The target was the HTH marR-type domain-containing protein of Intestinibaculum porci, or possibly one domain of it: MFTAYDVHALTELILEKYTLAMKPLSKELHIPLKAVEILMFLANNPEHASAKEICDSLHMKSGIVSVHIDRLVEDGYLTRETSHADRRLISLRVTSKATPIKLKGQALQKQFLSDAFAGMSEEELTAFHQSIEKIVDNLQGMEG

The starting design was a 70-residue minibinder: MSDRILSLAFQALAIALAADEEEEIRELAAGMDEEERRDFRRRLEESDGPPPTEEERVASVLAFLFIAAQ

The two are predicted to dock like this:
């Protein structure tokens, strides 16, 4: 039976294995994983291009984010632009230098998911989703 | 899986990654000169909010698993 893990142990295992899965890209670029995460966030969400949106979406401190942004701009992965609608706002734009990073990062993420869910049948995945839907339905039927 | 769903799943996971602040701060500072470290310390002191709690980290990982299983 698979009851040896508590929820905390599962959390640490997933984070450990994901960090290892992404490490080759971080090493190739000589930038930290969190800088890769910032690049991928901006590449996937060009409409959410402020440092505040990065902090909120990735739950990172502004001081840490600002250092990563400074380095990514210095290395040519990002540019800073003033918003046309509000000159006080700084918008971050991903450059073409970051395109291979987005693609490789996505490929590594997809491989990580493929490995983590390996051996699960379509029936198992369907049952998982149906169980969650039943819980959602029950919760939505409660007063409140 | 669409690129949008993939991005949402790993945004959820990124919240749990944020809890490893001390190691990241040390690694960032290791490459800095004295002026840069002083500026970095100032930026850190001006930052808002605590790191995610253990409960928030667990919730983020559970959200990741739910989204990723789709």
């Amino acid at each position: 039976m698979f009851t040896a893990y508590d929820v905390h142990a599962l959390t640490e295992l997933i984070l450990e294995k994901y960090t290892l899965a992404m490490k080759p890209l971080s090493k190739e670029l000589h930038i930290p994983l969190k800088a890769v995460e910032i690049l991928m966030f901006l590449a996937n969400n060009p409409e959410h291009a402020s440092a505040k949106e990065i902090c909120d979406s990735l739950h990172m401190k502004s001081g840490i984010v600002s250092v990563h942004i400074d380095r990514l701009v210095e290395d040519g992965y990002l540019t800073r632009e003033t918003s046309h609608a509000d000159r006080r706002l700084i918008s971050l734009r991903v450059t073409s230098k970051a395109t291979p990073i987005k693609l490789k990062g996505q490929a590594l993420q997809k491989q990580f998911l493929s490995d983590a869910f390996a051996g699960m049948s379509e029936e198992e995945l369907t049952a998982f989703h149906q169980s969650i839907e039943k819980i959602v339905d029950n919760l939505q039927g409660m007063e409140g | 899986m669409s690129d949008r769903i993939l991005s949402l799943a790993f945004q959820a996971l990124a919240i749990a990654l944020a809890a490893d602040e001390e190691e990241e701060i040390r690694e960032l500072a290791a490459g800095m000169d004295e002026e840069e470290r002083r500026d970095f310390r100032r930026r850190l002191e001006e930052s808002d909010g605590p790191p995610p709690t253990e409960e928030e980290r667990v919730a983020s990982v559970l959200a990741f698993l739910f989204i990723a299983a789709q």

The site was largely helical. Binder helices 1 and 4 covered a hydrophobic surface including target I14, L15, Y18, F112 and L113, and helix 4 continued toward target F128 and I132. Helices 2 and 3 lay against target I64 and V67, with charged and polar residues around the edges. Nothing here was measured, and every structure and effect is a prediction. All mutations were made in the binder.

In round 1, introducing A69S was predicted to leave binding about the same, and the starting design remained the current lead. Near the end of helix 4, serine kept alanine's contacts with target F117 and F128 and added a hydrogen bond to H129. The hydroxyl fitted but brought no evident gain.

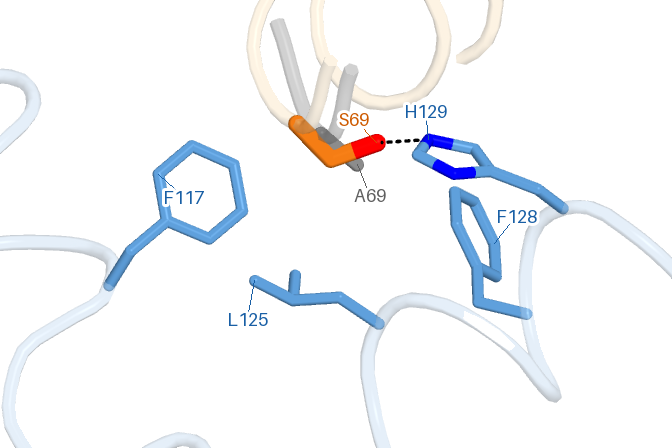
A69S near target F117, L125, F128 and H129, with the old side chain gray, the new one orange and target residues blue. In every panel, a dashed line is a polar contact in that particular model; the text counts only contacts that most of the models share.

In round 2, variant L13F+A16F was predicted to be strongly affinity-lowering and was dropped. In helix 1, L13 had rested against target I14, L15 and Y18, and A16 against L15. The variant could not be placed reliably on the target. The aromatic rings may have overfilled this space, although neither was tested alone.

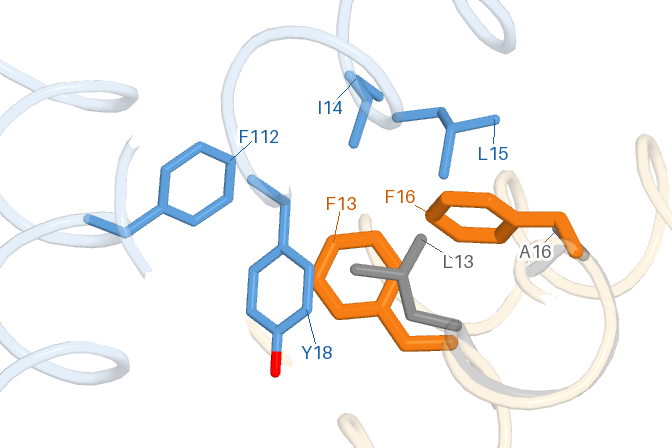
L13F+A16F with target I14, L15, Y18 and F112.

Round 3 compared L44F+F64L with the current lead: predicted binding was far weaker. L44 in helix 3 had touched target I64, and F64 in helix 4 had lain among target I14, F112 and L113. No dependable complex emerged. Both replacements were hydrophobic, suggesting that size or shape mattered at one or both positions.

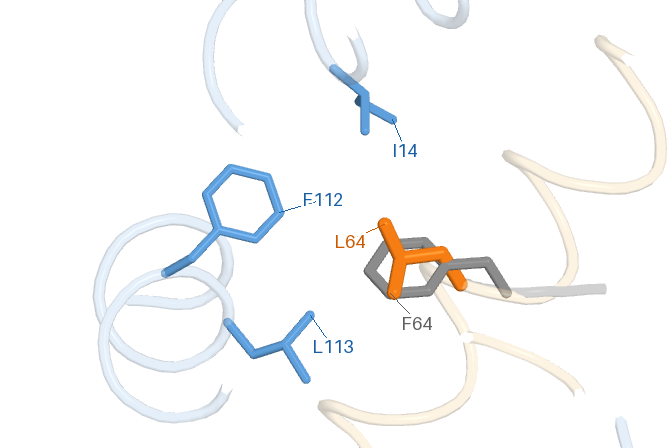
F64L with target I14, F112 and L113.

Introducing A18S+F66E in round 4 was predicted to raise binding, and this variant became the current lead. S18 in helix 1 kept alanine's contact with target H59 and added a hydrogen bond to its backbone. In helix 4, F66 had touched target I132, whereas E66 also reached H129 and E133, despite sharing the latter's negative charge. The new hydrogen bond or the broader contact could have helped, but their effects were not separated.

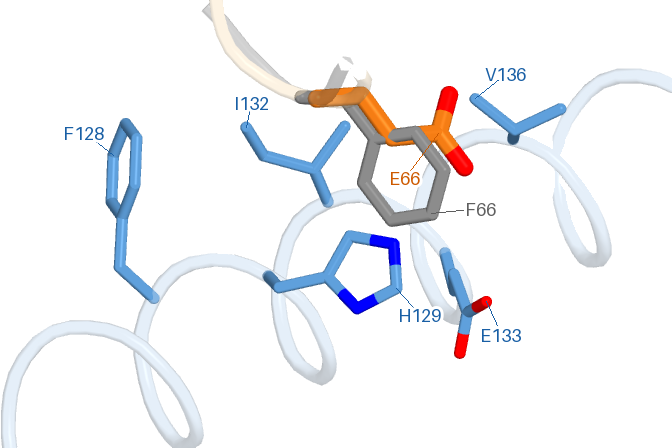
F66E with target F128, H129, I132, E133 and V136.

In round 5, variant L6M+R57M was computed to be strongly affinity-lowering, and its binding mode was unresolved. L6 in helix 1 had leaned against target Q106, Q109 and K110, while R57 in helix 4 had formed a salt bridge with target E12. Methionine cannot supply that charge pair, a plausible but unisolated cause of the decline.

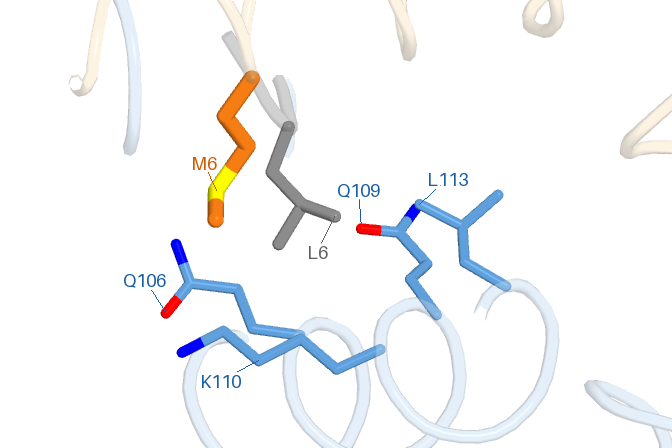
L6M laid onto the earlier design's pose, with target Q106, Q109, K110 and L113.

Round 6 set P50G against the current lead: predicted binding was much weaker, with no trustworthy placement. P50, in the loop between helices 3 and 4, had made no consistent contact with the target. Glycine makes a backbone more flexible than proline does, but the contacts did not explain this result.

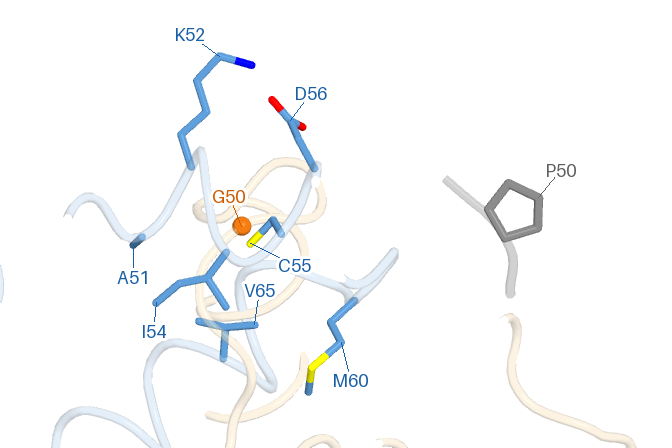
P50G laid onto the earlier design's pose, with target K52, C55, D56, M60 and neighboring residues.

Introducing L28V+L62T in round 7 was predicted to lower binding, so neither mutation was kept. In helix 2, the shorter valine touched target V67 in place of H68 and retained the backbone hydrogen bond to R71. Position 62 in helix 4 only grazed target I132 with either side chain. Binder S7 and S18 also lost their hydrogen bonds to target N44 and H59. Reduced reach at position 28 may have contributed, as may the poorer helix propensity of both new residues.

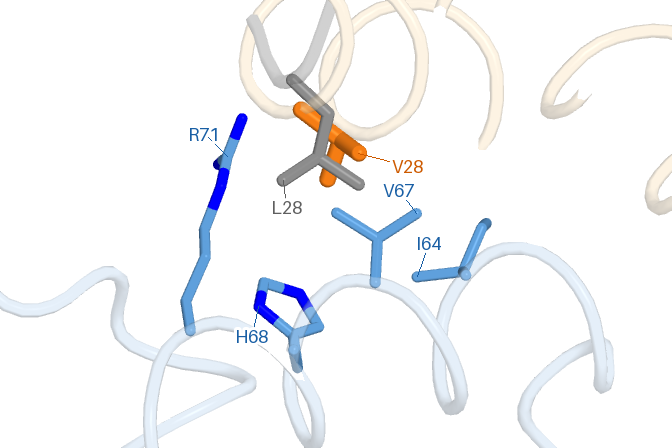
L28V with target I64, V67, H68 and R71.

In round 8, variant L6I+F10N was predicted to be affinity-lowering. In helix 1, I6 kept target Q109 and K110 but lost Q106. F10 had nestled among target Y18, Q109, F112 and L113, whereas N10 left the last two and hydrogen-bonded to Y18, E37 and Q109. The salt bridge from binder D3 to target K110 also disappeared. The new polar contacts apparently did not offset the combined changes.

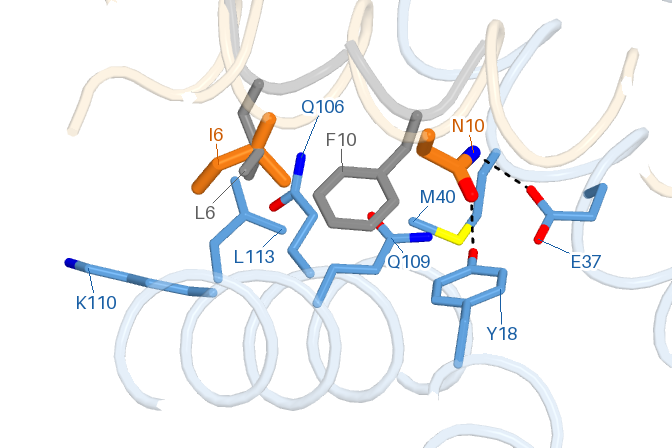
L6I+F10N with target Y18, E37, Q106, Q109, K110 and L113.

Round 9 compared S7N+P50G with the current lead: predicted binding was stronger, and both mutations were carried forward. In helix 1, the longer amide of N7 kept the hydrogen bond to target N44 and added one to Q106, while binder Q11 gained one to target N45. G50 merely brushed target H59, M60 and K61. Because P50G alone had fared so badly on the same lead, the gain probably depended on N7, either directly or in combination with the altered loop.

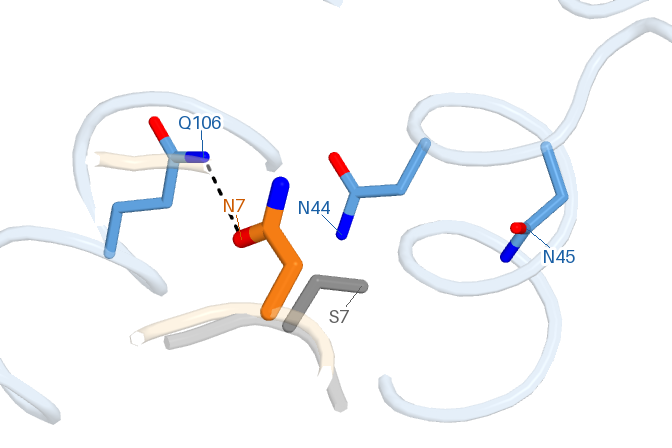
S7N with target N44, N45 and Q106.

Introducing E24D in round 10 was predicted to raise binding, making this variant the current lead. In helix 2, aspartate kept the contact with target K34 and the hydrogen bond to H68, and now lay against H68 instead of I64. Binder E27, F40 and R43 gained contacts with target P32, I64 and G63, respectively. The shorter acid may have let helices 2 and 3 settle closer while keeping a negative charge beside the lysine.

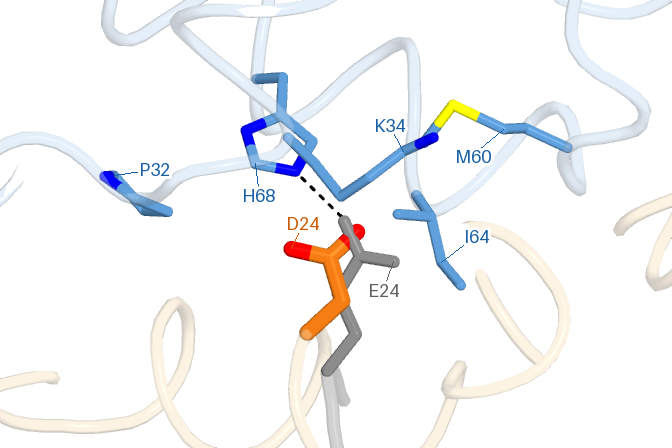
E24D with target P32, K34, M60, I64 and H68.

In round 11, variant A16N was computed to be strongly affinity-lowering and yielded no credible bound structure. A16 in helix 1 had sat against target L15, a poor partner for a polar amide. Together with round 2, this suggested that the position had little room for anything larger than alanine.

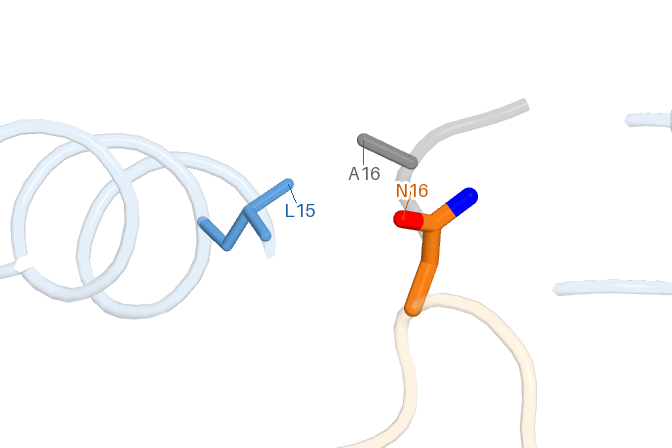
A16N laid onto the earlier design's pose, with target L15.

Round 12 set L28A+E56R against the current lead: predicted binding was far weaker, and the binder's position was uncertain. L28 had spanned target V67, H68 and R71, which a methyl group could hardly cover. E56 in helix 4 had only skimmed target H59, but reversing its charge could also have contributed.

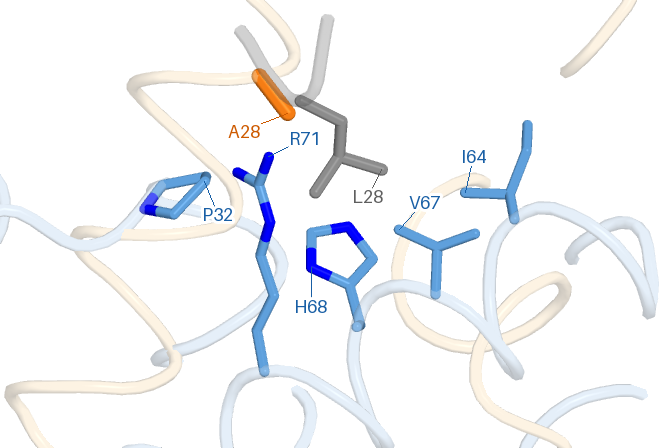
L28A laid onto the earlier design's pose, with target P32, I64, V67, H68 and R71.

Introducing D24A+P51I in round 13 was predicted to lower binding. Alanine lost the contacts with target K34 and H68, including the hydrogen bond, and found no lasting replacement. In the loop, P51 had lightly touched target H59 and K61, and I51 grazed only H59. Removal of the acid was the likelier cause, though a loop effect was not excluded.

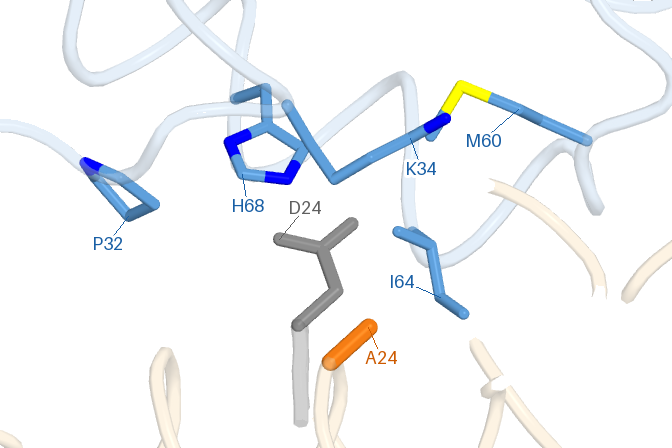
D24A with target P32, K34, M60, I64 and H68.

In round 14, variant D3E was predicted to be affinity-preserving and did not displace the current lead. At the start of helix 1, the longer acid traded the salt bridge with target K110 for one with K102 and hydrogen-bonded to Q106. With a lysine available to either acid, the exchange appeared to be even.

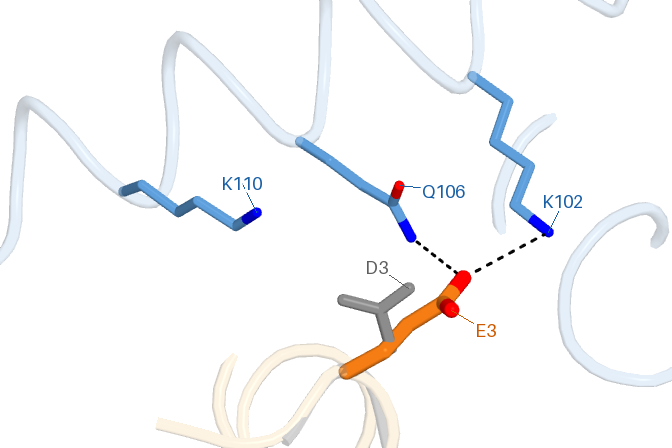
D3E with target K102, Q106 and K110.

Round 15 compared L6M+F10T with the current lead: predicted binding was roughly equivalent, and the pair was not adopted. M6 kept leucine's contacts and extended to target L113, while T10 retained only Q109. Binder N7 and Q11 lost their hydrogen bonds to target Q106 and N45. Methionine may have partly replaced the missing ring. The result showed that F10 was dispensable in this setting, and pointed toward R57M as the main problem in round 5.

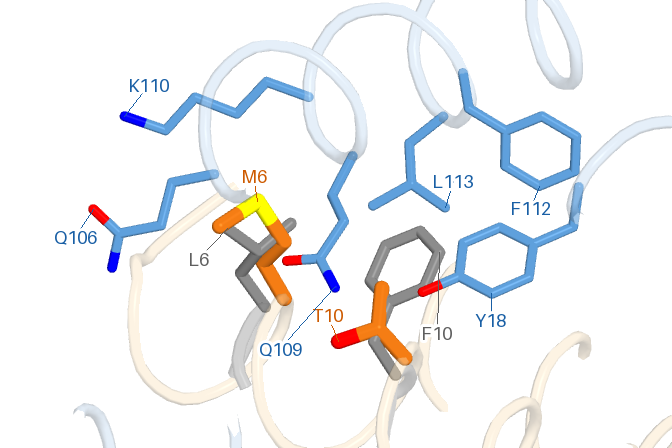
L6M+F10T with target Y18, Q106, Q109, K110, F112 and L113.

Introducing E21M+E56G in round 16 was predicted to leave binding largely intact, and the current lead stood. In helix 2, M21 still lay against target K61 and I64 but could not form glutamate's salt bridge with K61. G56 gave up a marginal contact with target H59. Neither acid seemed essential, perhaps because exposed charge pairs often add little.

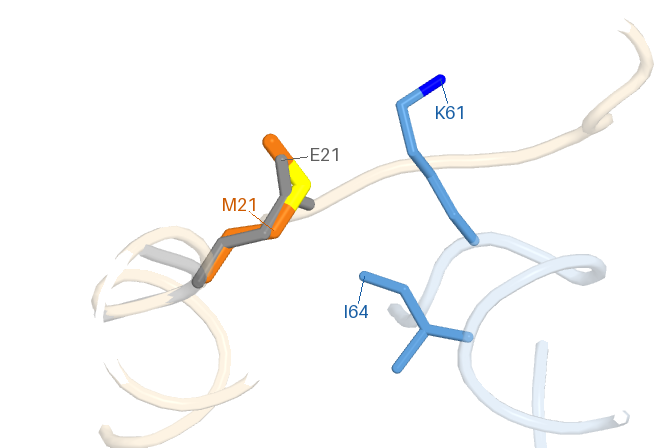
E21M with target K61 and I64.

In round 17, variant Q11L+L65F was computed to be affinity-preserving and was not retained. In helix 1, L11 stayed against target F41 but lost the hydrogen bond to N45. In helix 4, F65 added target L10 and F117 to leucine's contacts with I14 and F128. Binder L13, L17 and F64 meanwhile lost contact with target L15, E37 and F112, respectively, so gains and losses may have canceled.

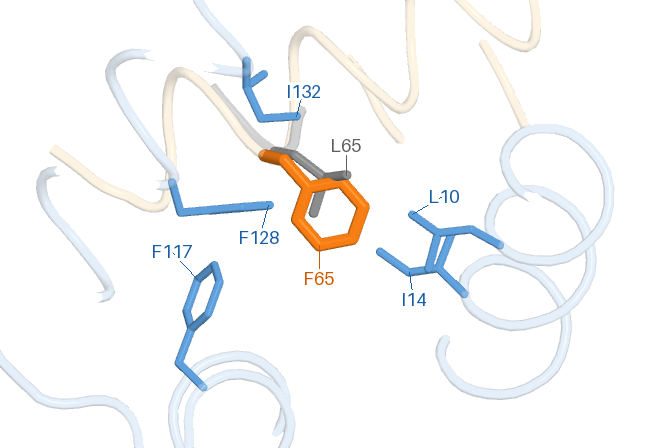
L65F with target L10, I14, F117, F128 and I132.

Round 18 set L28A+D48R against the current lead: predicted binding was weaker. A28 kept target V67 and the backbone hydrogen bond to R71, but no longer lay against H68 or R71, and binder D24 also lost H68. In the loop, R48 preserved the backbone hydrogen bonds to target S62 but lost the one made by aspartate's side chain. Every variant that shortened L28 had now fared worse, although each carried a second mutation.

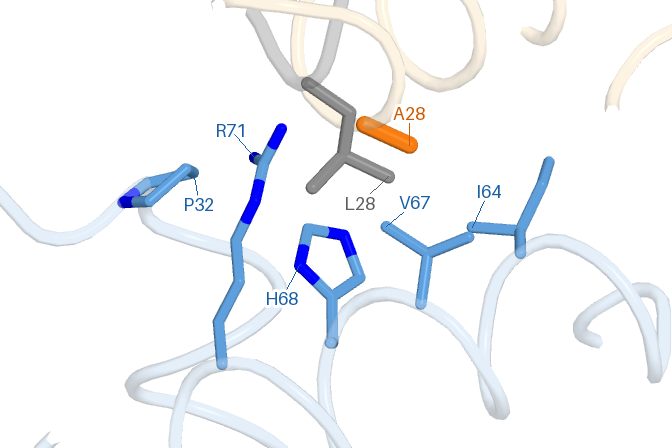
L28A with target P32, I64, V67, H68 and R71.

The best design was the round 10 variant, carrying S7N+A18S+E24D+P50G+F66E. It was predicted to bind far better than the starting design, with a confidently modelled interface: MSDRILNLAFQALAIALSADEEEDIRELAAGMDEEERRDFRRRLEESDGGPPTEEERVASVLAFLEIAAQ

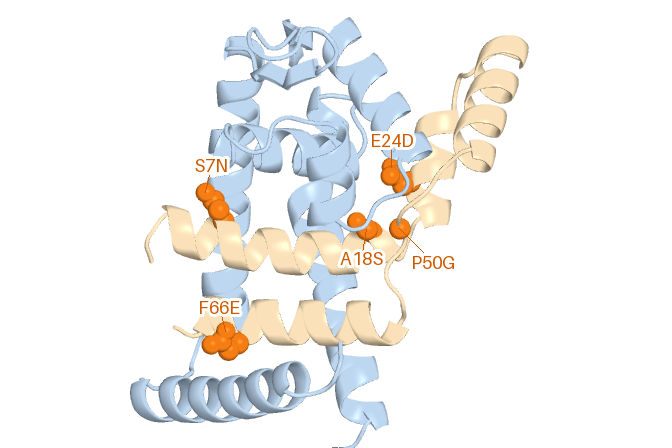
The final complex, with the target pale blue, the binder pale orange and side chains that differ from the start as orange spheres.

Overall, the predictions favored a closely fitted hydrophobic center. Binder L13, A16, L17, V61, F64 and L65 covered the surface around target I14, L15, Y18 and F112, with alanine preferred at position 16. Binder F40 and L44 covered target I64, and leucine appeared to give position 28 the reach needed for target V67, H68 and R71.

Around this center, the predictions favored well-placed polar groups. The clearest case was a short acid at position 24, beside target K34 and H68. Also favored, though only tested alongside other mutations, were an amide at 7 for target N44 and Q106, a positive charge at 57 for target E12, and the pairing of S18 with E66. In the final model, S18 hydrogen-bonded to target K34 and the backbone of L58. Binder positions 3, 10, 11, 21, 65 and 69 tolerated at least one substitution, alone or paired, without a predicted gain.

The predictions argued against enlarging A16, shortening L28, or removing the charge at 24 or 57. They also disfavored the pairs L13F+A16F, L44F+F64L and L6I+F10N, and P50G without N7. Additional hydrogen bonds or hydrophobic contacts did not by themselves ensure stronger predicted binding.